# Fitting a nanobody to a KARI Rossmann domain

How can one binder suit a surface that mixes charge with grease? This site, on the KARI N-terminal Rossmann domain-containing protein from Methanomicrobium, sets arginines beside nonpolar side chains and loops with backbone groups able to hydrogen-bond. Every structure and binding outcome here is computed, and none comes from an experiment.

Target: MINRDVLSDYFAQNCGGRIAGVIGYGAEGAVCAECLRGAGINAVVGVRPGPSWERASTAGFEVYFISDAVAMSDIVLITHPPAIFEAIFPRFVRPFLRAGQELWFLDSNCLLLLHPDCPRRDEFALPEGVKIRIVGTDDFC

Starting nanobody: QVQLVETGGGLVQPGGSLRLSCTASGFTLSDYWMTWYRQAPGKQRELVAVILSDDGYTNYTDSVRGRFTISRDNTKNMVYLQMNSLKPEDTAVYYCNVDGSGSWGQGTQVTVSS

Numbering runs sequentially along each chain, without an antibody scheme. Substitutions are always in the binder, and each design is built on, and compared with, the best design so far.

## S to R at position 101

Problem: S101, in CDR3, only grazes target P51, S52 and R55. Does S to R weaken or strengthen the predicted grip?

Solution: It weakens it, and the substitution is dropped. No reliable pose emerges; a long positive side chain may be unwelcome near target R55.

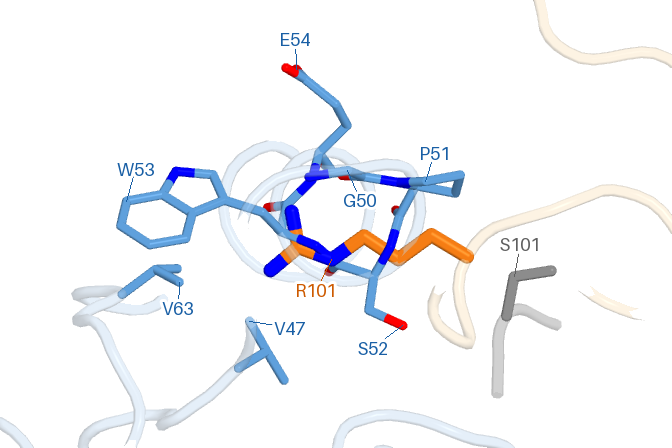
S to R at 101, overlaid on the earlier pose near target P51 and S52, with the old side chain gray, the new orange and the target blue. The close-ups each come from a single predicted structure, whose polar contacts are dashed; the description keeps to bonds found in a majority of the models.

## Y to A at position 32, D to L at 55

Problem: Y32, in CDR1, brushes target P49 and G50, while D55, in CDR2, forms a salt bridge with target R91. True or false: these substitutions boost predicted affinity.

Solution: True, and both are kept. L55 lies against target A87, R91 and F92, and A32 grazes target P51. The binder shifts: its W33 leaves target R48, I66 and I88 for H80 and P81, and its D31 backbone bonds to target R48. Either substitution could be responsible.

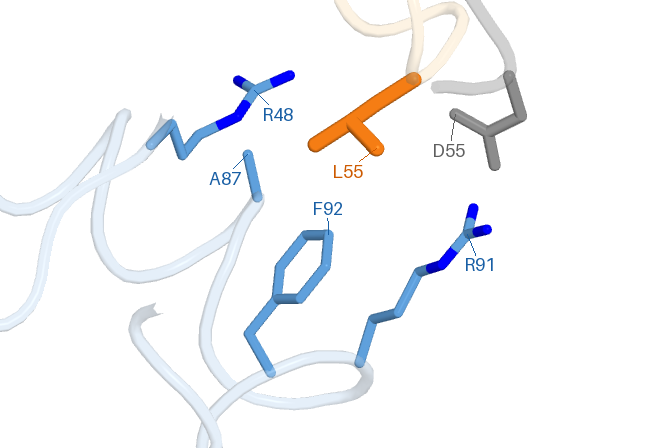
D to L at 55, with target A87, R91 and F92.

## D to T at position 31, A to S at 32, Y to Q at 57

Problem: D31 bonds to target R48 through its backbone and touches P49; A32 grazes target P51. Y57, in CDR2, rests on target A83, E86 and A87, hydrogen-bonding to the first two. Claim: this design and the best so far are predicted to bind about equally. True or false?

Solution: False; it is predicted to bind far worse and is discarded. Its placement is uncertain. Losing the ring of Y57 may matter, but the substitutions cannot be separated.

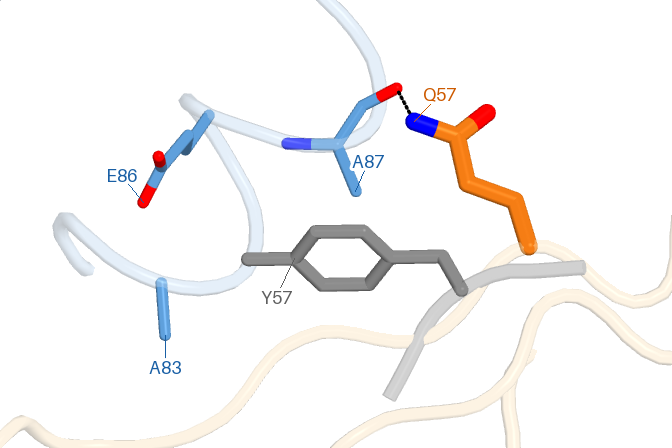
Y to Q at 57, with target A83, E86 and A87.

## W to N at position 33, Y to R at 57, D to Q at 99

Problem: W33 sits against target H80, P81 and I84, Y57 against target A83, E86 and A87, and D99 hydrogen-bonds to target S52. True or false: these substitutions make a weaker predicted binder.

Solution: True, much weaker, so none is kept. No dependable pose remains, perhaps because two aromatic packing surfaces vanish together.

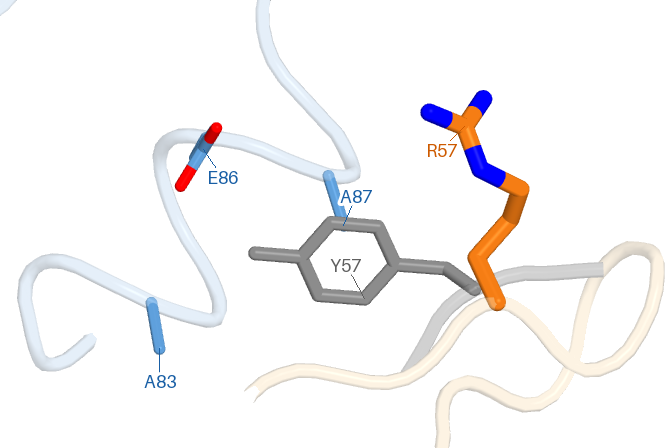
Y to R at 57, overlaid on the earlier pose near target A83, E86 and A87.

## W to N at position 33, D to Q at 99, S to D at 101

Problem: W33 and D99 have the contacts just described, and S101 skims target G26, A27 and R55. After these substitutions, how well is the nanobody expected to bind?

Solution: Probably far less well, and the design is set aside without a trustworthy pose. Y57 is intact here, which casts suspicion on the substitutions shared with the previous design, without isolating either.

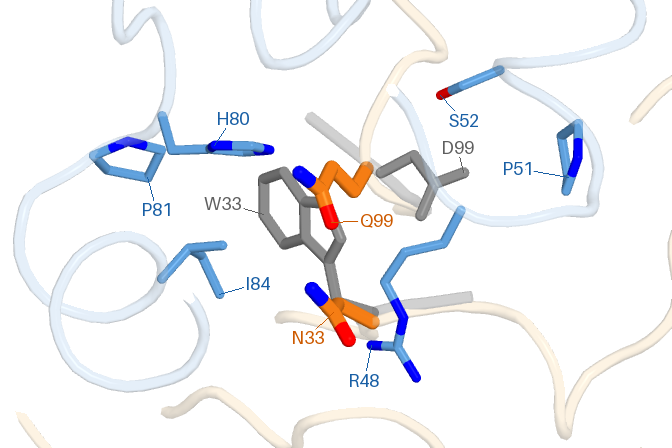
D to Q at 99 and W to N at 33, overlaid on the earlier pose near target S52, H80, P81 and I84.

## V to I at position 50

Problem: V50, in CDR2, nestles against target I84. Does V to I weaken or strengthen the modelled grip?

Solution: It weakens it greatly, so valine stays. The complex cannot be placed with confidence, suggesting that this spot has no room for even one more carbon.

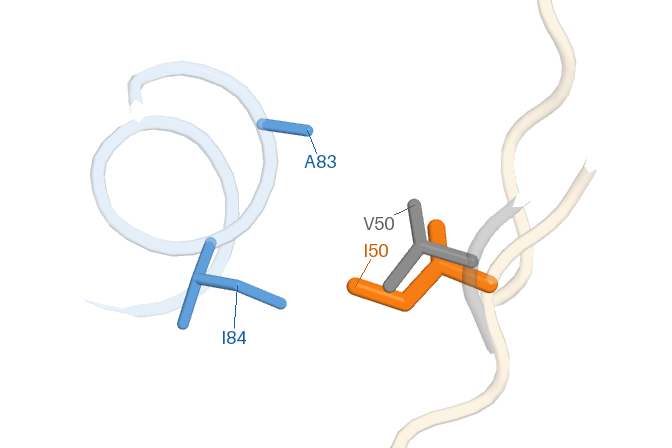
V to I at 50, with target A83 and I84.

## F to V at position 27

Problem: F27, in CDR1, leans on target P51. True or false: F to V raises predicted affinity.

Solution: False; it falls steeply, and phenylalanine stays. No convincing pose appears. Aromatic rings stack well on proline, and valine may be too short to reach it or to support the binder's loop.

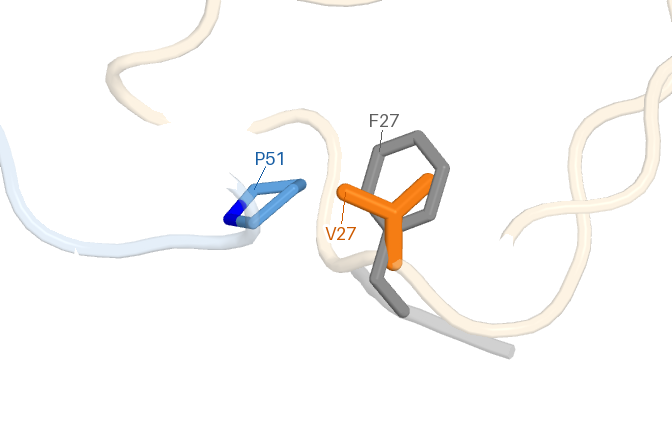
F to V at 27, overlaid on the earlier pose near target P51.

## D to M at position 99, G to D at 100, G to E at 102

Problem: In CDR3, D99 hydrogen-bonds to target S52, G100 bonds backbone to backbone with target A27, and G102 barely reaches A27. Claim: these substitutions leave predicted binding about equal. True or false?

Solution: False; the design is predicted to bind far better, and all three carry forward. M99 meets target I84. D100 lies against target G24 and Y25, bonds to H80 and uses its backbone to bond to R55. E102 contacts target G26, A27 and R55, bonding to the A27 backbone.

The pose shifts, returning binder W33 to target R48, I66 and I88 and pulling binder F27 off target P51. Acidic side chains plausibly fill space that the glycines left empty, although the credit belongs to the trio.

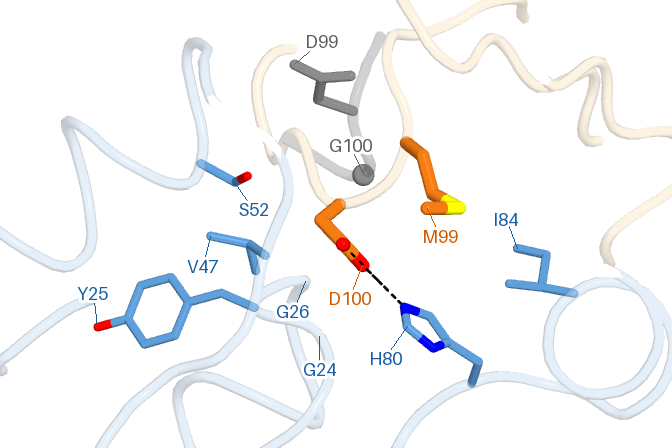
G to D at 100 and D to M at 99, with the old binder overlaid on the new pose near target G24, Y25, H80 and I84.

## D to Y at position 31

Problem: D31 hydrogen-bonds to target R48 through its backbone. True or false: D to Y makes a weaker predicted binder.

Solution: True, far weaker, and aspartate stays. The pose becomes unreliable. Tyrosine has the same backbone, so that contact does not explain the loss; added bulk or lost charge might.

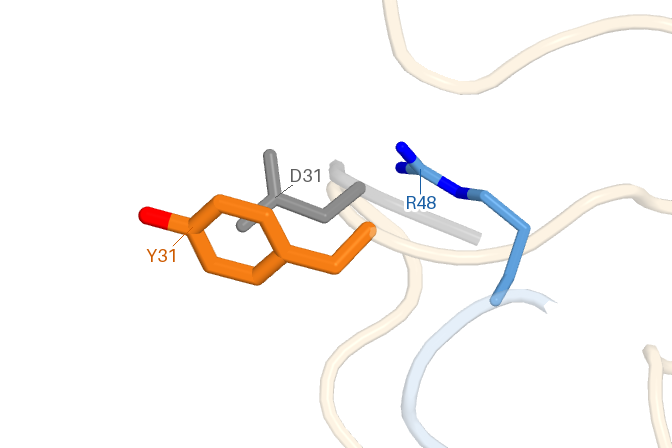
D to Y at 31, overlaid on the earlier pose near target R48.

## W to N at position 33, S to D at 101, E to G at 102

Problem: W33 spans target R48, I66, I88 and F92. S101 grazes target R55, and E102 engages target G26, A27 and R55. How well is the substituted design expected to bind?

Solution: Probably much less well, so it is dropped. N33 retains only target R48, and G102 scarcely touches target R55. D101 gains a salt bridge with that arginine, apparently too little to repay the lost packing.

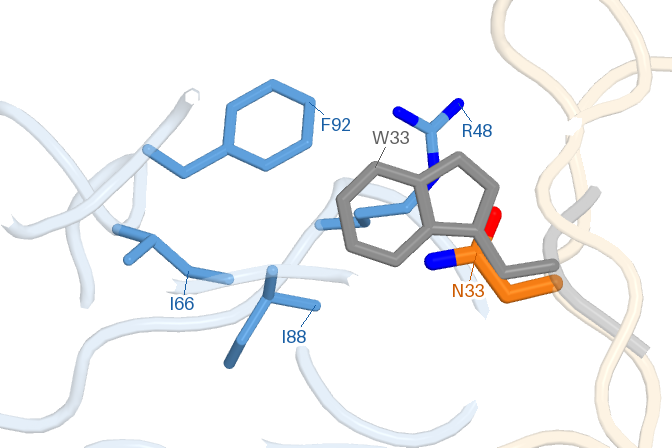
W to N at 33, with target R48, I66, I88 and F92.

## L to D at position 55

Problem: L55 rests on target R91 and F92. Does L to D weaken or strengthen the predicted grip?

Solution: It strengthens it, and aspartate is kept. The salt bridge with target R91 returns, binder S53 bonds to target R48, and binder F27 and V98 meet target P51. Charge pairing seems to suit this position better than nonpolar contact. Leucine's earlier success may have come from its companion A32, or depended on the older CDR3.

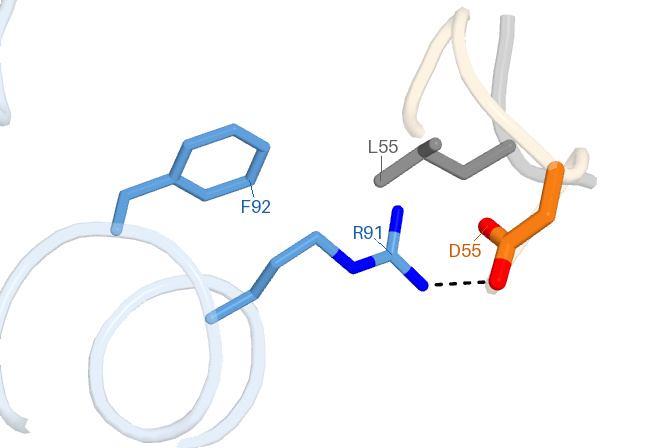
L to D at 55, with target R91 and F92.

## S to D at position 53, S to Y at 101

Problem: S53, in CDR2, hydrogen-bonds to target R48, while S101 has no lasting contact. True or false: these substitutions boost predicted affinity.

Solution: False; it stays about level, and neither is adopted. Y101 reaches target P51 and R55. D53 pairs with target R48, but binder D54 switches from that arginine to R91, and binder L52 loses target A87. The contacts seem largely to be traded.

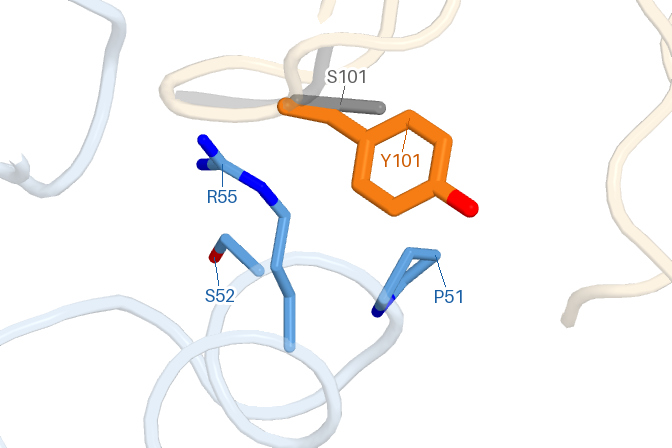
S to Y at 101, with target P51, S52 and R55.

## W to N at position 33, M to Q at 99, E to G at 102

Problem: W33 covers target R48, I66, I88 and F92, M99 touches target I84, and E102 holds target A27 and R55. Claim: the substituted design is predicted to bind about equally. True or false?

Solution: False; predicted binding is far worse, and the design is discarded. No firm pose is found. Removing nonpolar bulk and a hydrogen bond together probably leaves too little to anchor it.

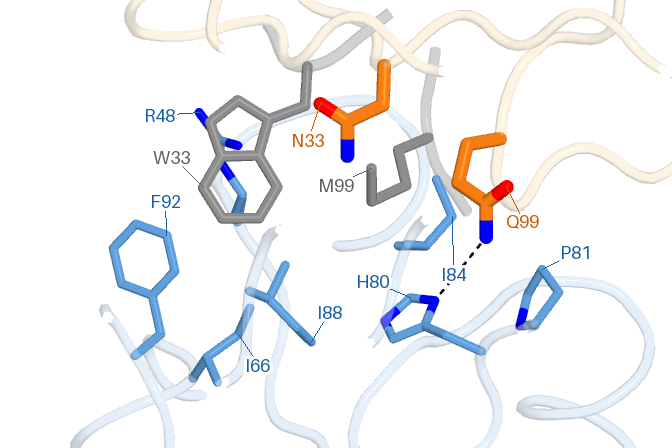
M to Q at 99 and W to N at 33, with target I66, I84, I88 and F92.

## D to N at position 54, V to A at 98, S to Y at 101

Problem: D54 forms a salt bridge with target R48, V98 touches target P51, and S101 is largely free. True or false: these substitutions make a weaker predicted binder.

Solution: True, much weaker, and none is kept. The pose is uncertain. Since Y101 is tolerated alongside D53, the lost charge at 54 and the smaller side chain at 98 are likelier causes.

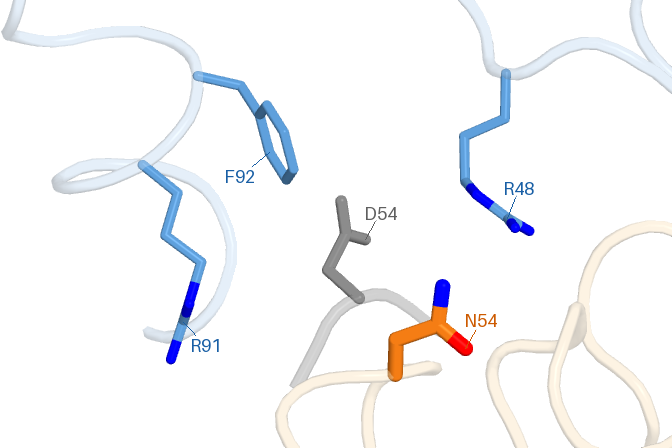
D to N at 54, with target R48, R91 and F92.

## Y to H at position 57, D to P at 100

Problem: Y57 lies on target A87. D100 sits against target G24, Y25 and V47 and hydrogen-bonds to Y25, R55 and H80. After these substitutions, how well is the nanobody expected to bind?

Solution: Probably far less well, so both are dropped. No credible pose results. Proline lacks aspartate's carboxylate and constrains the backbone, which could undo that network, though H57 may contribute.

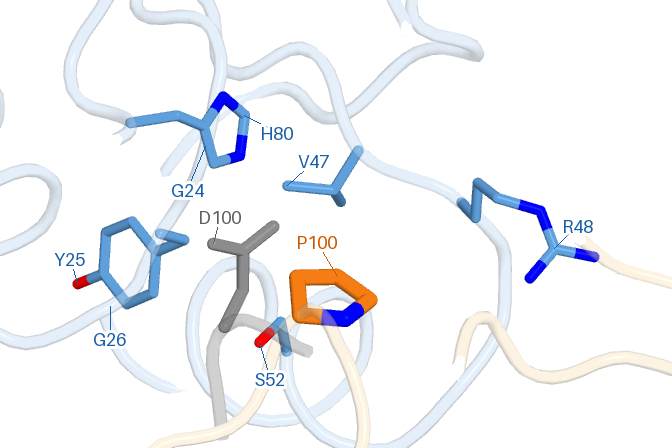
D to P at 100, with target G24, Y25, V47 and H80.

## What this target wants

The best design overall carries Y to A at position 32, D to M at 99, G to D at 100 and G to E at 102. It has a confidently modelled interface and is predicted to bind far better than the start.

Best design: QVQLVETGGGLVQPGGSLRLSCTASGFTLSDAWMTWYRQAPGKQRELVAVILSDDGYTNYTDSVRGRFTISRDNTKNMVYLQMNSLKPEDTAVYYCNVMDSESWGQGTQVTVSS

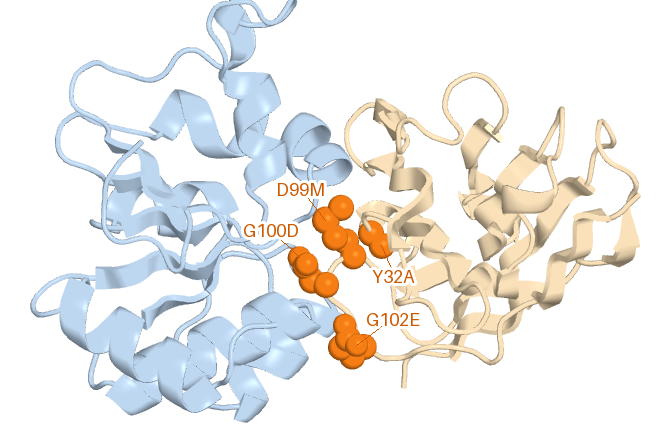
The whole final complex, with the target pale blue, the binder pale orange and side chains that differ from the start as orange spheres.

The predictions favor a nonpolar core: binder W33 over target I66, I88 and F92, V50 and M99 against target I84, Y57 on target A87, and F27 and V98 on target P51. Around it they favor acids, with binder D54 facing target R48, D55 facing R91, and D100 and E102 bonding near target Y25, A27 and H80.

Single substitutions argue against isoleucine at 50, valine at 27, tyrosine at 31 and arginine at 101, and prefer aspartate to leucine at 55 with the improved CDR3. The case against replacing W33, Y57 or D100, or reverting E102, is less direct, because those residues only ever change in company.